# Editing a minibinder for an ATP-grasp protein

The target is an ATP-grasp domain-containing protein. Its binding site combines helices, a strand and loops, with nonpolar side chains lying beside charged and polar ones.

Target sequence: MNTLLFVTDLYYEAKGRTYYAEDLFLTSRLRESFALTICHPKDIQAFEKKYDLIVLRNAGPVANFKDEYWSFRQRAAKNGYRTYNSFNGKADMNGKEYLLELTKAGYPVIPTVDHMERIDALPKVPSYMCKPKDGADSIGLERVSSNDLPSRLNVWEERSMLVQPFIDFEYEVSFYFIDHEFQYALYAPDKTKRWILSEYVPNLEDLQFANRFIEWNRLDFGIQRVDACRTKQGELLLVELEDLNPYLSLLELTPDIRERFVERLKHSLQKTIQA

Starting design, a 64-residue minibinder: MKEYIKFLKEIKDYPFLIIGVQKMVEEIIKEGEKNGLSDEEIEEKILERLEFYKKFFKELKKLE

Structure prediction before any mutation:
């Protein structure tokens, strides 16, 4: 039976999510197929040498354990540790700066610029969203009126912030993948109740949209979540690509979808060990 | 130490928790001694980190 180190911060709660409950569920199911050990993110270095695979789940936002994460990532590269997700992704596992690349390349993303560059390239809108390049989603996020934006640009550290137009979207939707294969989608039908989710049945264009980012990212192995918003004009725009440790809302799924996800995850973990 | 032993007895049927707890304690002792911490400071760190595993076990039992 292969050995699996599951890294989690059970105490972290964000945006109405109970990360620890999902981790408890996942560890109960992974113990069926793996010899599992759990550890706190601060302890990874003490454990890391003795496992076939190291799974980073709910290690909190990068900001909470940033030093531990980056240090581990360096050691994994140096020592050849197998990780799930794989660390070859280009998106959220490296921070938010990839949104600049996607914008420049013409991908269907919320247009994003560095706060010190090309602000006038953004659509003219009444307000803008400003987010740290290296922060978690909600930490440091500001909505700034167009009138106030020039003064706010002057107080931020050099090249520390991204600026986007505020999008008054119809709904948010998330597409969940194991490796490169779509698994399920969830959306918030009432944008004032963002954490009340329902099953979303994507059409072909929606899947083509999500697949573009999976293909762009070329992640070797891992769980990915494509977060998008539906504009009032009917377009999907990427909000972010969570390619490190996305929250999955597994306990909100129907039993059939949840069971299928677990079995596909076990298979992907085994493939990662054998690669 | 008394609380640590009591917890190990509670989780005796969960080797995945036992391995984690034992290794966490070993590493805290090693680092504490390296940094010149007292036995009391080391024990305090152990008990603090033990709460992580205690929370995990408490919530695990609710699912079973």

All structures and binding effects here are model predictions, and experiments might show something different. Each mutant is made from and compared with the reference, the best design so far, which is initially the starting design.

## 1. What does F16T do in the binder's second helix?

F16T gives a poorer predicted binder. The original ring rests against target R31 and L36, whereas the mutant cannot be placed reliably on the target. Threonine is short and partly polar, so it probably covers that surface less well.

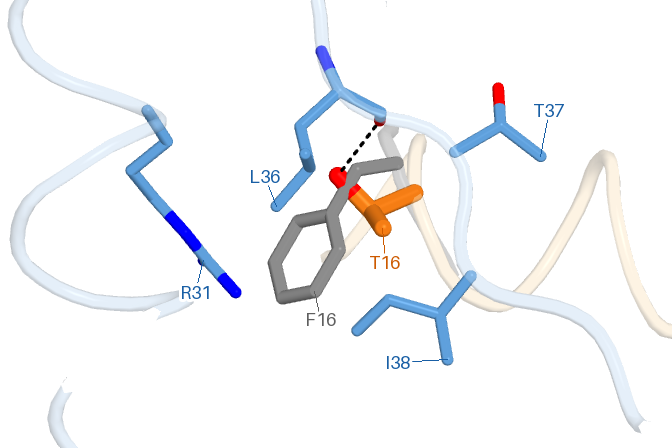
F16T near target R31, L36, T37 and I38, with the old side chain gray, the new one orange and target residues blue. Dashes in these pictures mark polar contacts in a single prediction; a bond that most other predictions lack is treated as absent in the text.

## 2. How does E27D fare, also in the second helix?

E27D is expected to hurt. Binder E27 lies against target A46, and with aspartate the binding arrangement becomes uncertain. The charge is unchanged, so shorter reach or aspartate's weaker helix preference may be responsible.

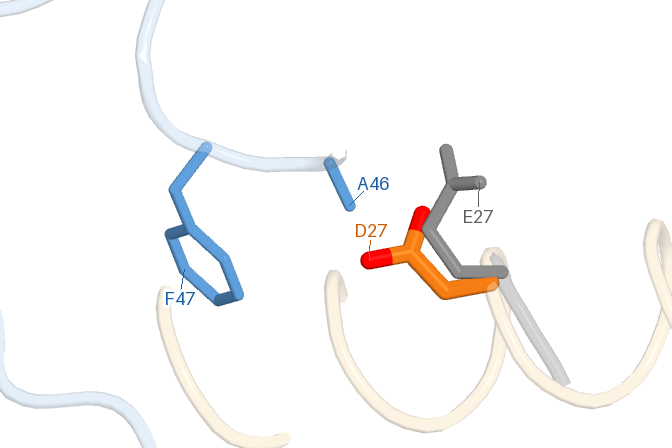
E27D laid onto the earlier design's pose, beside target A46 and F47.

## 3. What happens with E64L at the binder's tail?

E64L is predicted to destabilize the complex. The terminal glutamate has no lasting contact with the target, yet replacing it with nonpolar leucine leaves no dependable binding arrangement. The contacts do not explain this.

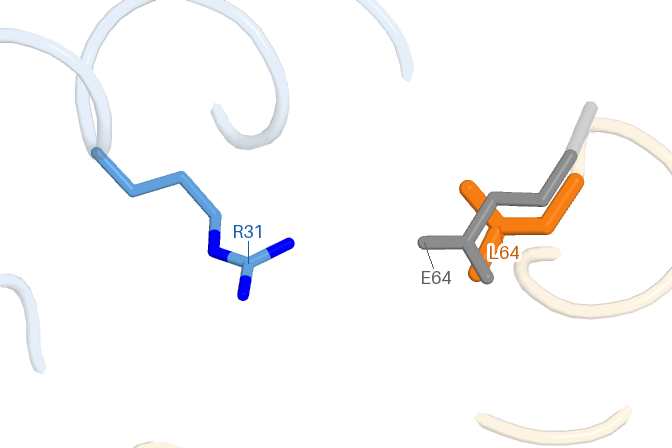
E64L shown with target R31.

## 4. What comes of pairing M24W with F52A?

The pair makes a poorer predicted binder, with no well-defined position on the target. In the reference, binder M24 in the second helix only grazes target D43 and F47, while F52 in the third sits against T8, L10, C39 and H40. Tryptophan may crowd the interface or alanine may leave a gap, but the effects cannot be separated.

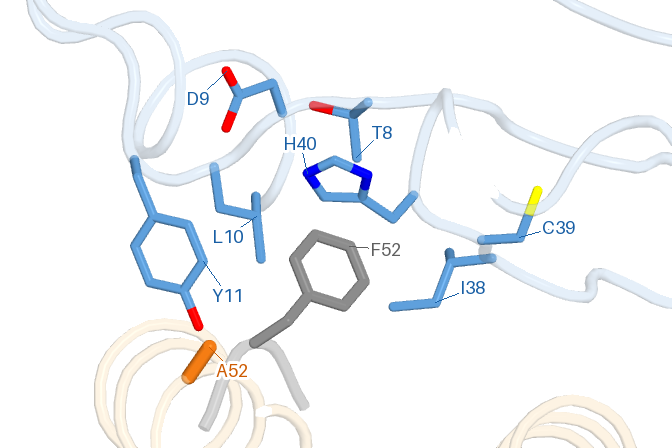
F52A laid onto the earlier design's pose, among target T8, D9, L10, Y11, I38, C39 and H40.

## 5. How does E27Y affect the complex?

E27Y is predicted to stabilize it greatly, and this mutant becomes the reference. Tyrosine keeps glutamate's contact with target A46 and also lies against Q45, forming a hydrogen bond with it. A long aromatic side chain with a polar tip seems to suit this target helix, where short aspartate fares poorly. Elsewhere, binder F52 gains contact with target D9, and binder R49 comes near the like-charged target K42.

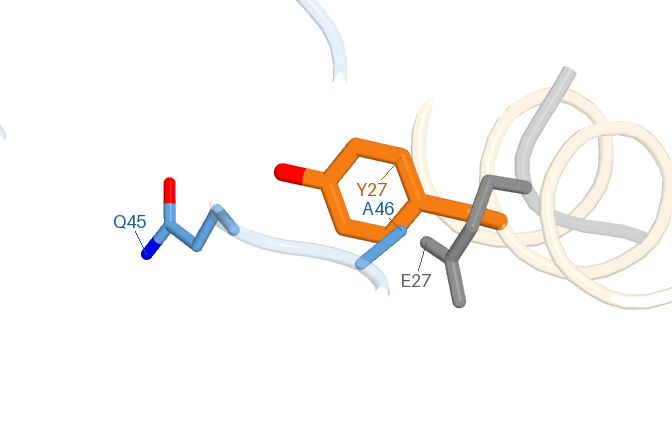
E27Y beside target Q45 and A46.

## 6. What is the effect of L17Y in the second helix?

L17Y is expected to hurt badly. Binder L17 makes a nonpolar contact with I38 on the target's strand, and the mutant has no reliable placement. Tyrosine may be too bulky or too polar for this spot.

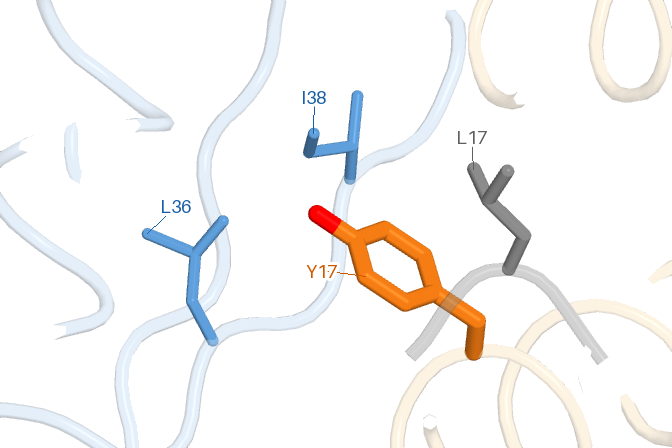
L17Y near target L36 and I38.

## 7. How do K23Y and R49K fare together?

They give a much poorer predicted binder whose position is uncertain. In the reference, binder K23 in the second helix touches target F47 and hydrogen-bonds to Y51. Binder R49 in the third lies along target H40, K42 and D43, forming a salt bridge with D43. Lysine keeps the charge but lacks arginine's broad, flat tip, while tyrosine adds bulk. Either edit could be the cause.

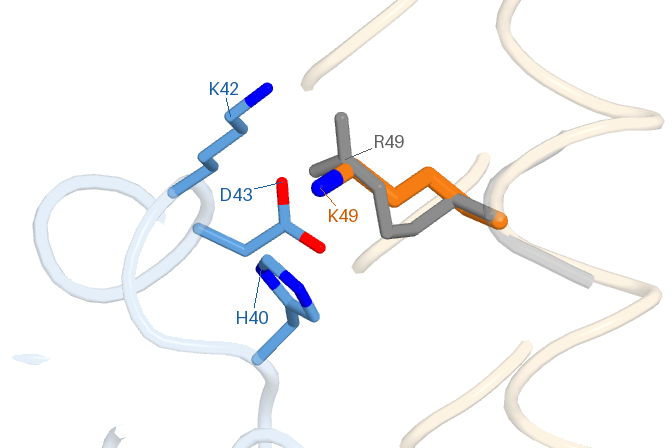
R49K laid onto the earlier design's pose, beside target H40, K42 and D43.

## 8. What does Y53S do in the third helix?

Y53S is predicted to destabilize the complex strongly. Binder Y53 leans on target I38 and hydrogen-bonds to its backbone, while the mutant finds no dependable fit. Serine also has a hydroxyl, but is probably too short to supply either interaction.

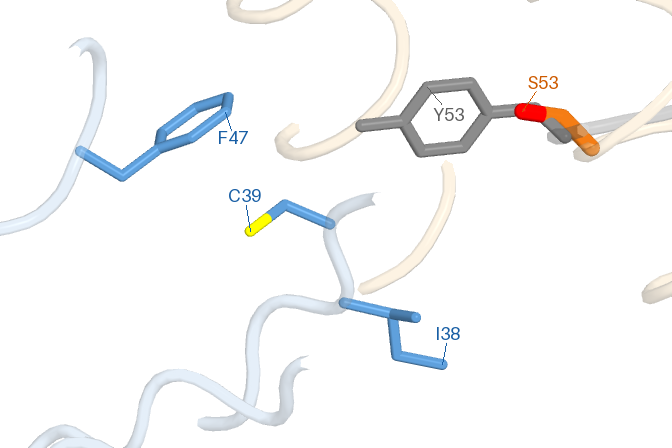
Y53S near target I38, C39 and F47.

## 9. What follows from combining F16M and K55Y?

The combination is expected to hurt considerably, and the complex is no longer well defined. F16M removes the ring that meets target R31 and L36. K55Y replaces a third-helix lysine that touches target L10 and hydrogen-bonds to its backbone. Both disturb existing contacts, so neither can be singled out.

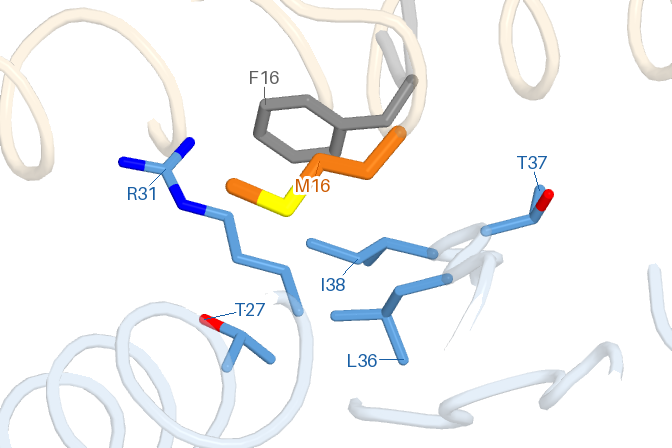
F16M among target T27, R31, L36, T37 and I38.

## 10. What about R49H with F56G?

This mutant is a far poorer predicted binder and cannot be positioned with confidence. Histidine is shorter than arginine and mostly neutral, making it an unlikely salt-bridge partner for target D43. Glycine removes the third-helix ring that covers target L10, L24 and I38, and may loosen that helix. Either or both could matter.

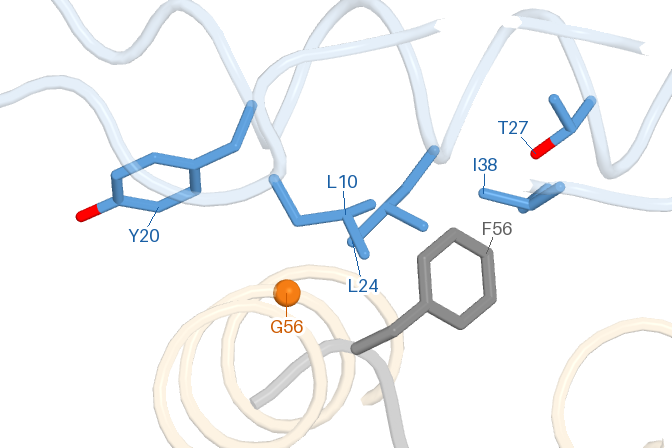
F56G near target L10, Y20, L24, T27 and I38.

## 11. How does the complex respond to F16Y?

F16Y is predicted to destabilize it substantially. Tyrosine still meets target R31 and L36 and even reaches I38, but binder K55 loses its hydrogen bond to the target's L10 backbone. The local contacts do not account for so large an effect. Together with the threonine result, it suggests a preference for a fully nonpolar ring here.

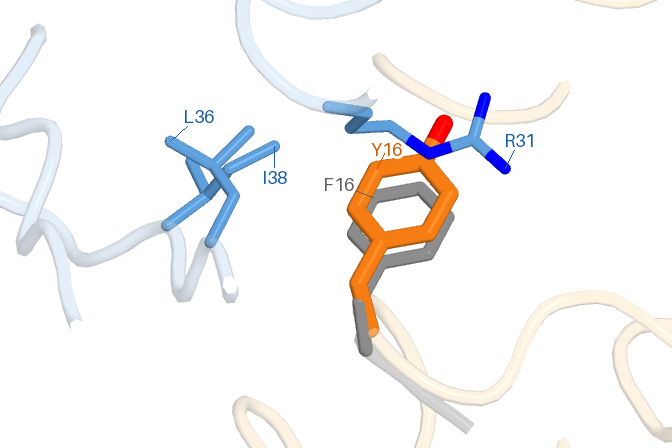
F16Y beside target R31, L36 and I38.

## 12. What does F56H do?

F56H is expected to hurt a great deal, leaving the binder's placement unresolved. Binder F56 faces the hydrophobic target residues L10, L24 and I38, and histidine's smaller, polar ring is probably a poor match for them. This single edit shows that the position is sensitive even with R49 intact.

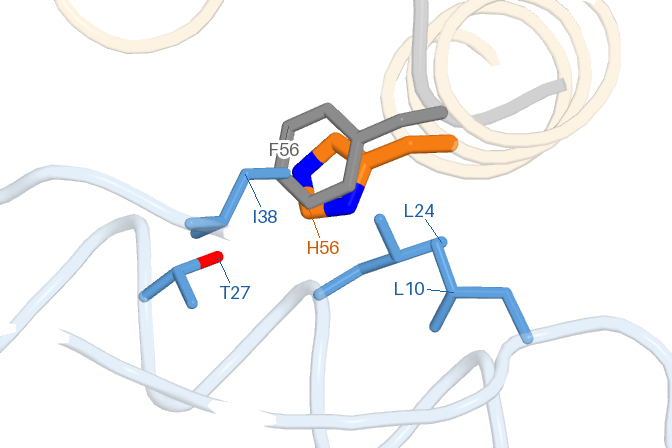
F56H among target L10, L24, T27 and I38.

## 13. What is the result of K23G?

K23G gives a better predicted binder, which becomes the reference. Lysine's hydrogen bond to target Y51 disappears, and glycine only brushes A46 and F47. Meanwhile, binder F16 gains contact with target I38, binder I19 with T37, and binder M24 with D43. Binder L17, R49 and F52 stop packing against target I38, D43 and T8, respectively, though R49 keeps its salt bridge. Removing a long side chain may let the second helix settle more favorably.

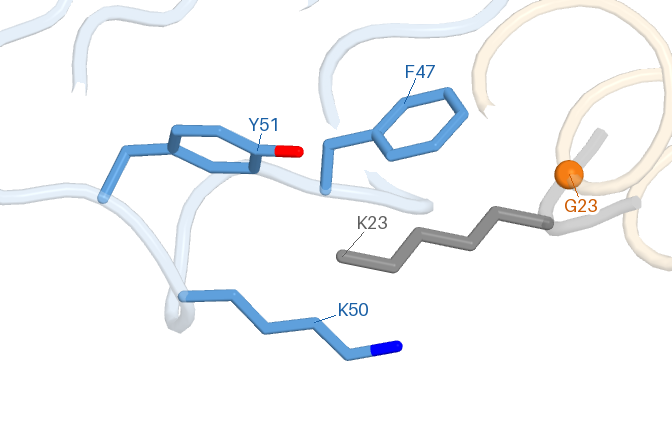
K23G near target F47, K50 and Y51.

## 14. How does R49G fare?

R49G is predicted to destabilize the complex markedly. Arginine lies against target H40 and K42 and pairs with D43, whereas glycine holds no lasting contact. Binder Y27 also loses touch with target D43, although binder L17 regains I38. The lost packing and charge pairing are the likely cause, consistent with both earlier mutants that replace this arginine.

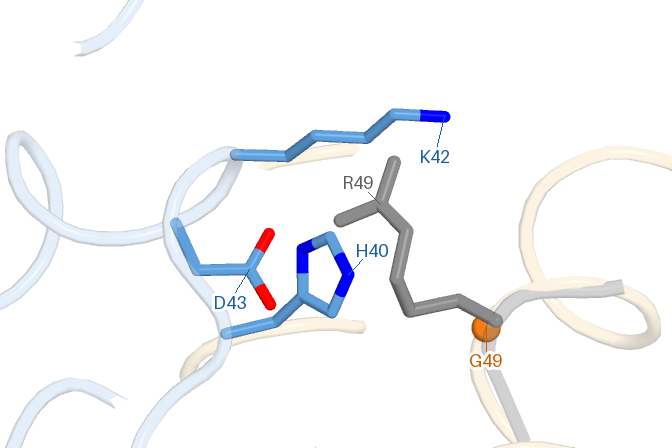
R49G beside target H40, K42 and D43.

## 15. What do I19T and F52M do together?

The pair is expected to help, and both edits enter the reference. In the second helix, threonine touches target T37 as isoleucine did. In the third, methionine takes over phenylalanine's contact with target L10. Binder Y53 also recovers its hydrogen bond to the target's I38 backbone. Smaller side chains may allow a closer fit, but neither edit is tested alone.

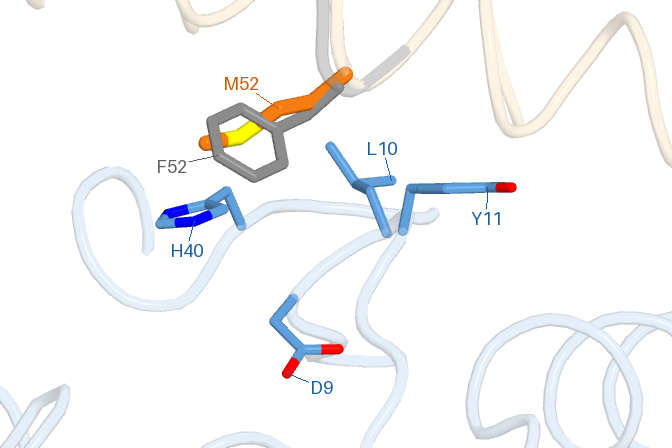
F52M near target D9, L10, Y11 and H40.

## Which design comes out best?

The last mutant is best overall. It carries I19T, K23G, E27Y and F52M, is a far better predicted binder than the start, and has a confidently modelled interface.

Final sequence: MKEYIKFLKEIKDYPFLITGVQGMVEYIIKEGEKNGLSDEEIEEKILERLEMYKKFFKELKKLE

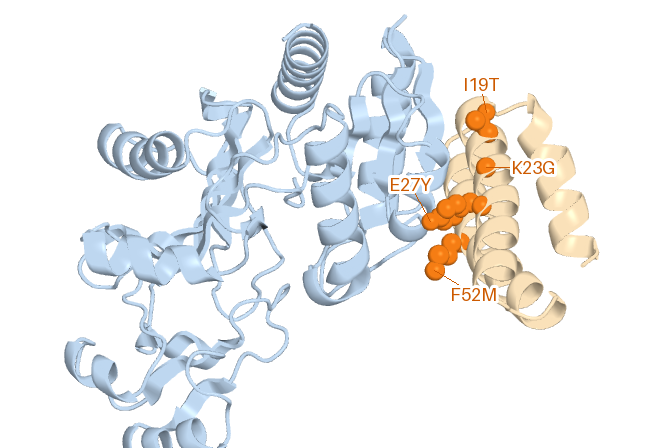
The final complex, with the target pale blue, the binder pale orange and side chains that differ from the start as orange spheres.

## What does this target want from a binder?

The predictions favor phenylalanine at binder positions 16 and 56. F16 covers target R31, L36 and I38 and forms a backbone-to-backbone hydrogen bond with I38, while F56 meets target L10, D23, L24 and I38. Binder M52, L60 and L63 add nonpolar packing around target L10 and L24.

They also favor long side chains able to make polar contacts: binder Y27 hydrogen-bonding to target Q45, binder Y53 to the I38 backbone, and binder R49 forming a salt bridge with D43. Glycine is preferred to lysine at binder position 23, and threonine at 19 is favored in combination with M52.

The predictions argue against polar replacements at binder positions 16 and 56, short side chains at 27, 49 and 53, tyrosine at 17, and leucine at the tail.